# Nanobody substitutions against a RING-type domain-containing protein

The target is a RING-type domain-containing protein from Leotiomycetes.

Target sequence: MEFILRCNALKCRKELKDHAVVTTCSHVFCIECANQSQLSTSLRENRRTTCPACDMHLPNPDDVVVTNLNPSEDYKTSVLSGLNPSVIMECAGRALSFWAYQTTQEMFVPEV

Starting nanobody, numbered sequentially along the chain: EVQLVESGGGLVQAGGSLRLSCVASGITLDNGAVAWYRQPPGNERDWVATIHYDRISYADSVKGRFTVSRDNAKNTLYLQMNSLEPEDTATYYCWDSRNKIWGQGTLVTVSS

Co-folded model of the target and the binder:
Amino acid sequence: MEFILRCNALKCRKELKDHAVVTTCSHVFCIECANQSQLSTSLRENRRTTCPACDMHLPNPDDVVVTNLNPSEDYKTSVLSGLNPSVIMECAGRALSFWAYQTTQEMFVPEV
Amino acid sequence: EVQLVESGGGLVQAGGSLRLSCVASGITLDNGAVAWYRQPPGNERDWVATIHYDRISYADSVKGRFTVSRDNAKNTLYLQMNSLEPEDTATYYCWDSRNKIWGQGTLVTVSS
């Protein structure tokens, strides 16, 4: 099964390869679209940052995260070690919910 | 069918309190970011608060006076509004980012 993410900016939709910008509203963007929408500026100068895909207000720095889509083995070991099973299950559940939403988004995108 | 229904609005004196509810049907609110917005008469819709999992953010104008909560068993989002001011007069809407839907709104009028 192949797992492909596409930029959620309707005019872009490029395949995401190495890095992506992820929002708390479960949307994902390429670096270029994120910069154009000022998502990558984690500075809270005006607190009016909004998601370009759904217009959700993103006032906190943690509402927008740059994610490495191909994390190293050392990184995975480092971040997973020490997590108790309940935290692991919660993290997996949140990750699967994100992918389920993104998959549904691709199924319902209107044709041009 | 997916819909959001707000209730609990009404007329209240300055300094009073109201509790708004947003009941979702056809979707589950606990999987994505859900927000409260308000539209004062003759003005643009303003962001009030957002909840995503256990993370809550508030607009500066309401911080300390308004509290958001969610009851997953009832699929309901709440907005407790205390120390109401005439400037809080608006139609209040809930917004679900994943389904991109608004409720119909509930009117709050704060008289001095």

All structures here are computer models, and the effects on binding are predicted from them, not measured.

## 1. Y53Q

What happens when Y53Q replaces a tyrosine in the binder's CDR2 with glutamine?

Result: Predicted binding is reduced, and the starting design remains the incumbent, the best design so far. Binder Y53 rests against R94 on a target helix, whereas the mutant cannot be placed on the target with confidence. A tyrosine ring offers arginine a broad, flat surface, which flexible glutamine probably cannot match.

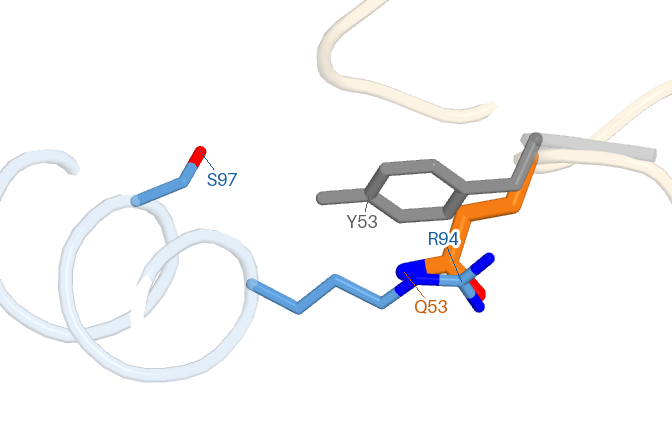
Y53Q is overlaid on the earlier design's pose, with the old side chain gray, the new one orange, and target R94 and S97 blue. Each close-up shows one of several predicted models, with close polar atoms joined by dashes; the text goes by what most predictions agree on, which may be fewer bonds.

## 2. Y53V

How does Y53V, a small hydrophobic residue at the same CDR2 position, compare with the incumbent?

Result: The predicted effect is negative, so tyrosine stays. The ring that lies against target R94 is gone, and no reliable binding arrangement emerges. Short, branched valine may lack the reach and shape to cover the arginine.

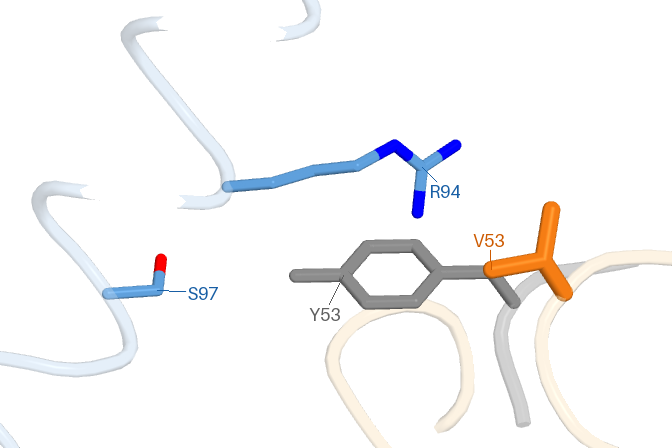
Y53V is shown with target R94 and S97.

## 3. S57D+S97R

What follows when S57D+S97R puts charges in place of binder serines in CDR2 and CDR3?

Result: The pair reduces predicted binding and is dropped. In the incumbent, binder S57 hydrogen-bonds to target N60, and binder S97 fits against target C25 and M56. The mutant's placement is uncertain. Aspartate might be repelled by nearby target D63, and arginine might crowd a site suited to a small residue, but their effects cannot be separated.

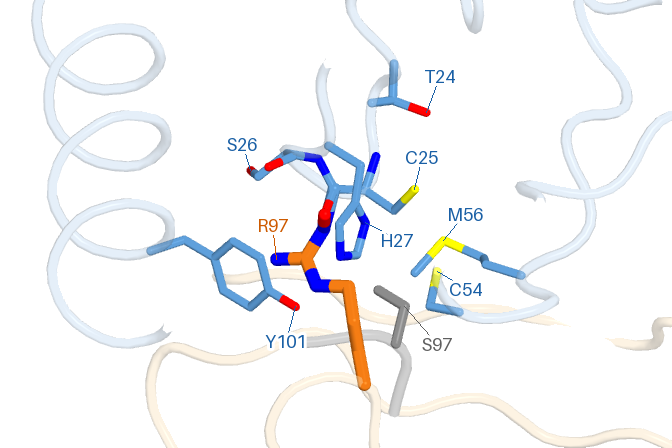
Binder S97R is shown among target residues including C25, C54, M56 and Y101.

## 4. R55S

What does R55S do by exchanging a CDR2 arginine for serine?

Result: Predicted binding is reduced, and R55 is retained. This binder arginine forms salt bridges with D62 and D63 in a target loop, while the serine mutant yields no dependable complex. Serine is short and neutral, so losing the charge pairing is a likely cause.

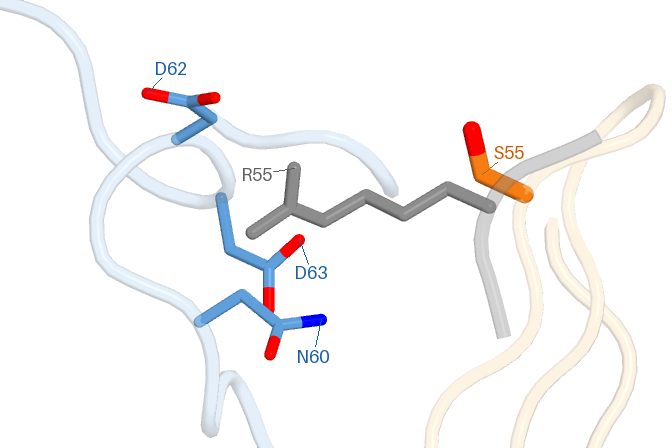
R55S appears beside target N60, D62 and D63.

## 5. S57L

How does the binder respond to S57L, which places leucine in CDR2?

Result: The substitution has a negative predicted effect and is set aside. Binder S57 hydrogen-bonds to target N60, which a leucine side chain cannot do, and the mutant's own contacts are uncertain. This polar stretch of the target seems to suit a small, neutral hydroxyl group.

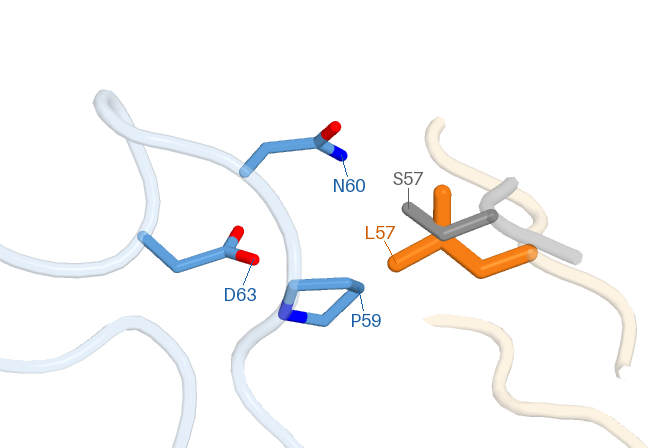
S57L is drawn with target P59, N60 and D63.

## 6. T50N+R55S

What is the effect of combining two CDR2 substitutions in T50N+R55S?

Result: Predicted binding is reduced, leaving the incumbent in place. Binder T50 only grazes target M56 and H57, while binder R55 pairs with target D62 and D63. The mutant has no trustworthy modelled position. Because R55S is unfavorable alone, it could account for the outcome, and the contribution of T50N remains unknown.

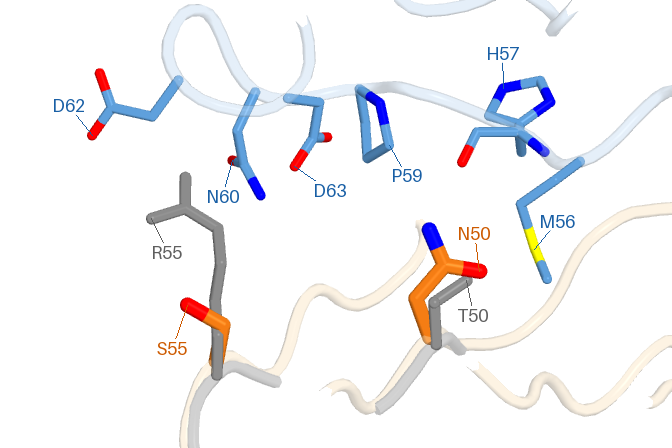
T50N+R55S is overlaid on the earlier design's pose, near target residues including M56, H57, D62 and D63.

## 7. W95F

What happens when W95F swaps one aromatic residue for another in CDR3?

Result: Predicted binding is improved, and this mutant becomes the incumbent. Binder W95 lies against target C54 and M56. F95 keeps the M56 contact, while elsewhere binder A33 loses contact with target C25. These changes do not explain the gain, though the smaller ring may fit more comfortably while still giving methionine a hydrophobic partner.

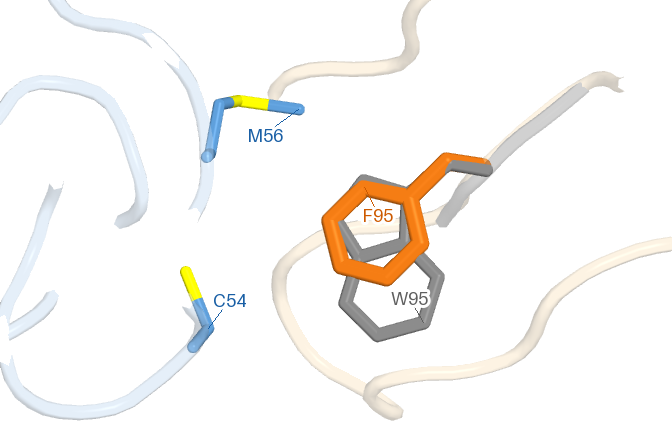
W95F is shown with target C54 and M56.

## 8. R55N+R98Y

With F95 in place, how does R55N+R98Y fare, replacing arginines in CDR2 and CDR3?

Result: The predicted effect is strongly negative, and both arginines stay. In the incumbent, binder R55 touches target N60 and forms a salt bridge with D63. Binder R98 hydrogen-bonds to target S26 and S97, lies against S26 and Y101, and bonds to Y101 through its backbone. The mutant cannot be positioned reliably. Disruption at either site, or both, could be responsible.

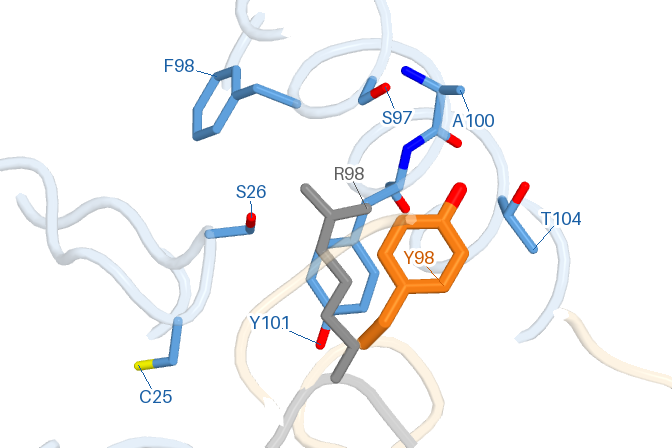
Binder R98Y is drawn among target residues including S26, S97, F98 and Y101.

## 9. H52K

What comes of H52K, which turns a CDR2 histidine into lysine?

Result: Predicted binding is greatly reduced, so H52 remains. The histidine sits against target T24 and hydrogen-bonds to its backbone. Lysine also touches and hydrogen-bonds to T24, and it adds a salt bridge with target D63, while binder A33 regains contact with target C25. However, binder R55 loses its own bridge to D63. The lysine may be competing with a neighbor for the same partner, so a new salt bridge need not be a net gain.

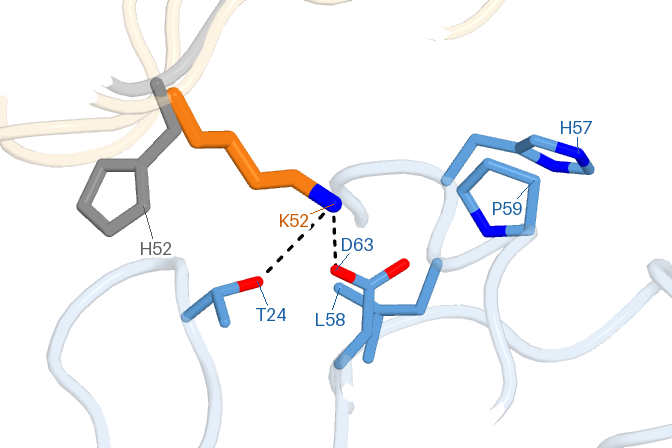
H52K appears with target residues including T24, H57 and D63.

## 10. T50S

What is the effect of T50S, which removes a methyl group in CDR2?

Result: The predicted effect is negative, and threonine is kept. Binder T50 lightly brushes target M56 and H57, while serine brushes only M56. Binder A33 also picks up contact with target C25. Such marginal differences explain little, although the methyl group may fill space or help hold the local backbone in shape.

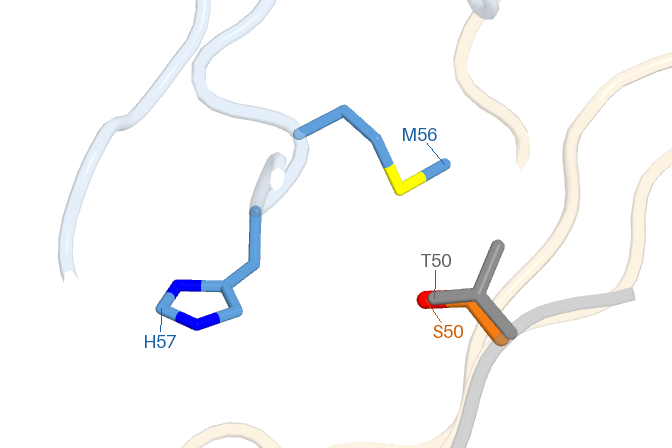
T50S is shown beside target M56 and H57.

## 11. H52I+R98Y

How does H52I+R98Y, with isoleucine in CDR2 and tyrosine in CDR3, compare with the incumbent?

Result: The pair sharply reduces predicted binding and is discarded. Binder H52 hydrogen-bonds to the backbone of target T24, and binder R98 engages target S26, S97 and Y101. No credible arrangement is found for the mutant. Isoleucine's side chain cannot hydrogen-bond, and tyrosine lacks arginine's spread of donors, so either substitution may contribute.

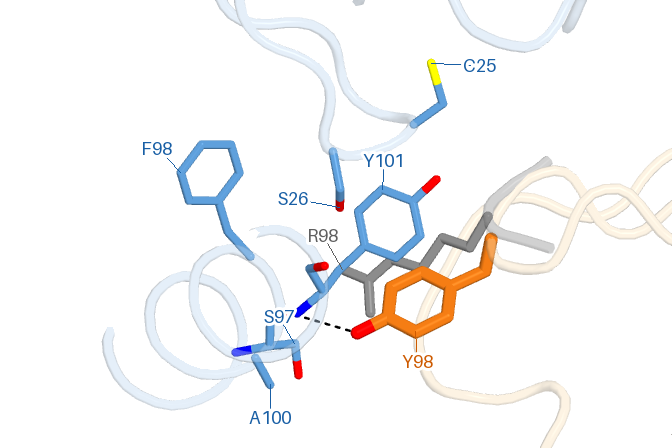
Binder R98Y is shown near target residues including C25, S26, S97 and Y101.

## 12. Y53S+R98Y

What happens when Y53S+R98Y removes a tyrosine from CDR2 and introduces one in CDR3?

Result: The predicted effect is strongly negative, and the incumbent stands. The pair replaces the ring against target R94 and the arginine that reaches target S26, S97 and Y101, leaving the new interface unresolved. The large predicted losses shared by mutants carrying R98Y cast suspicion on it, but each includes a second substitution.

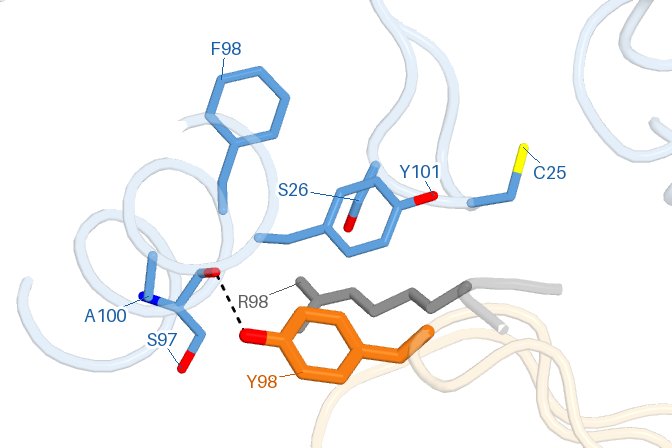
Binder R98Y appears among target residues including S26, S97, A100 and Y101.

## 13. N31D+D54E

What follows from N31D+D54E, which adds an acid in CDR1 and lengthens one in CDR2?

Result: The predicted effect is positive, and both substitutions join W95F in the incumbent. Binder N31 scarcely reaches target S97, whereas D31 sits against it and forms a hydrogen bond. Neither D54 nor E54 in the binder contacts the target consistently. Elsewhere, binder D60 gains a salt bridge with target R47. A carboxylate is a good acceptor for a serine hydroxyl, which offers a plausible explanation, but neither substitution is tested alone.

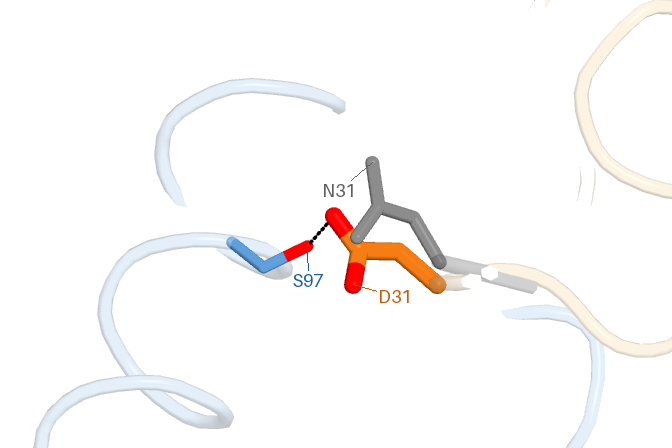
N31D is drawn with target S97.

## 14. H52K

How does H52K in CDR2 behave now that the binder carries D31 and E54?

Result: Predicted binding is reduced, and histidine stays. In this incumbent, binder H52 simply rests against target T24. Lysine keeps that contact and hydrogen-bonds to the T24 backbone and to target S26, while binder R55 gains a hydrogen bond to T24. Yet close contact is lost between binder D31 and target S97, and between binder R98 and target S26. As before, lysine appears to make its bonds at its neighbors' expense.

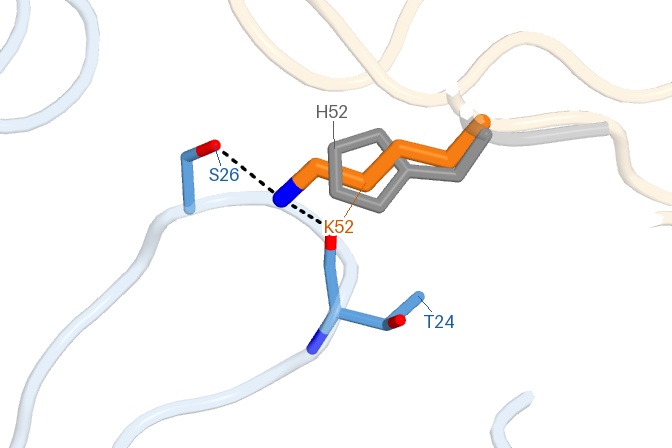
H52K is shown with target T24 and S26.

## 15. A33L+S97R

What does A33L+S97R do by enlarging small binder residues in CDR1 and CDR3?

Result: Predicted binding is greatly reduced, so neither substitution is kept. Binder A33 nestles against target T24 and M56, and binder S97 against target C25 and M56. The mutant finds no convincing fit. Space around M56 is probably limited, although the loss cannot be assigned to either substitution alone.

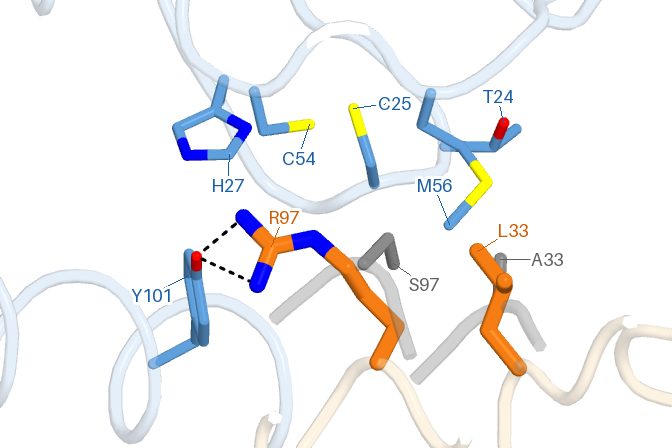
Binder A33L+S97R is drawn among target residues including T24, C25, C54 and M56.

## 16. R98F

What is the outcome of R98F, a single change from arginine to phenylalanine in CDR3?

Result: The substitution has a strongly negative predicted effect and is rejected. Binder R98 links target S26 in a loop with S97 and Y101 in a helix, and the mutant's contacts cannot be established. Phenylalanine could in principle lie against Y101, but its ring cannot replace the hydrogen bonds to the serines. This mutant isolates binder position 98 and suggests that arginine's reach and polar tip matter.

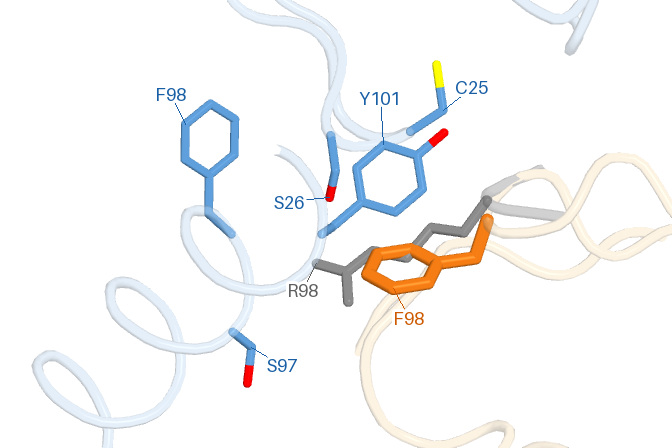
Binder R98F appears with target C25, S26, S97, F98 and Y101.

## 17. Y53E

How does the design fare when Y53E brings glutamate into CDR2?

Result: Predicted binding is sharply reduced, and the incumbent keeps Y53. The tyrosine leans on target R94, so an acid might seem a natural partner, but the mutant gives no reliable complex in which to see a salt bridge. Opposite charge apparently does not make up for the ring's surface.

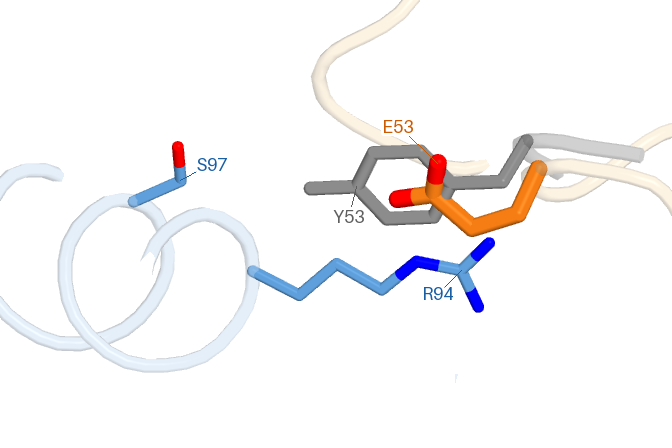
Y53E is shown beside target R94 and S97.

## 18. D30K

What happens when D30K reverses a charge in CDR1?

Result: Predicted binding is improved, and K30 enters the incumbent. Neither the aspartate nor the lysine makes a lasting contact with the target, so contacts do not explain the gain. Longer-range electrostatics or a change in the shape of CDR1 are possibilities.

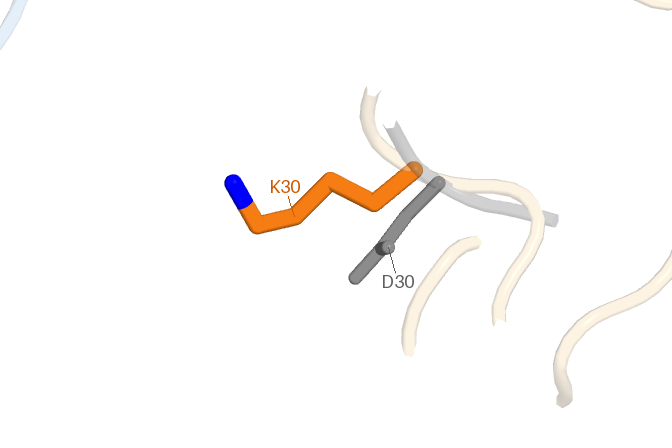
D30K is shown with no target residue close enough to be drawn.

## 19. Y53W

What is the effect of Y53W, which gives CDR2 a larger aromatic side chain?

Result: The predicted effect is negative, so tyrosine is retained. Tryptophan lies against target R94 as tyrosine does, and that shared contact leaves the difference unexplained. Together with the other substitutions here, it suggests that tyrosine's particular size or its hydroxyl matters beyond aromatic character.

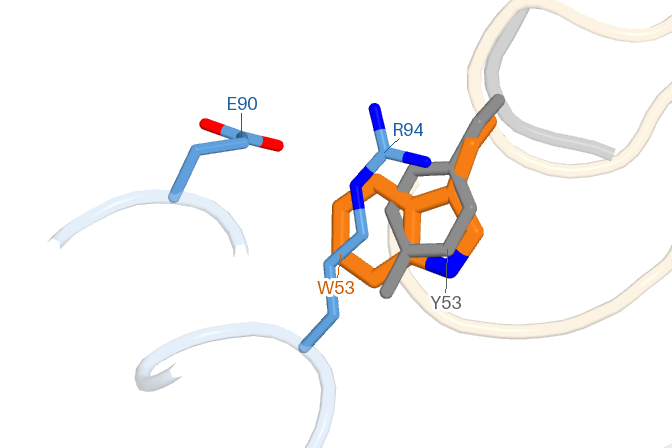
Y53W is drawn with target E90 and R94.

## The final design

The best design overall is mutant 18, which carries D30K+N31D+D54E+W95F relative to the start. Its predicted binding is greatly improved over the starting nanobody, and its interface is modelled with moderate confidence.

Final sequence: EVQLVESGGGLVQAGGSLRLSCVASGITLKDGAVAWYRQPPGNERDWVATIHYERISYADSVKGRFTVSRDNAKNTLYLQMNSLEPEDTATYYCFDSRNKIWGQGTLVTVSS

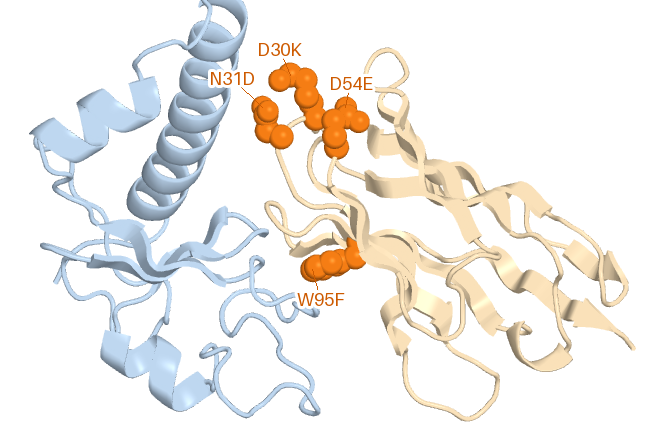
The final complex shows the target in pale blue and the binder in pale orange, with the side chains changed by D30K+N31D+D54E+W95F as orange spheres.

## What this target wants from a binder

Along the target's helical surface, the predictions favor arginine at binder position 98, joining target S97 and Y101 to loop residue S26, and tyrosine at binder position 53 against target R94. Binder D31 adds a hydrogen bond to target S97, though its predicted benefit is seen only together with E54. Away from direct contact, lysine is favored over aspartate at binder position 30.

At the target's acidic loop, the predictions favor binder R55 for D62 and D63, and a small polar binder S57 for N60. Around target T24, C25, C54 and M56, they favor a close fit from binder A33, T50, H52, F95 and S97, with F95 touching both C54 and M56 in the final model. Binder Y37 and K100 hydrogen-bond to the backbones of target H57 and A53 respectively, and binder W47 covers target H57 and P59, but these positions are untested.

The predictions argue against replacing binder Y53 or R55, putting an aromatic ring at 98, using lysine at 52 or leucine at 57, and trimming T50 to serine. Bulky residues at binder positions 33 and 97 also look unfavorable, although that evidence comes only from paired substitutions.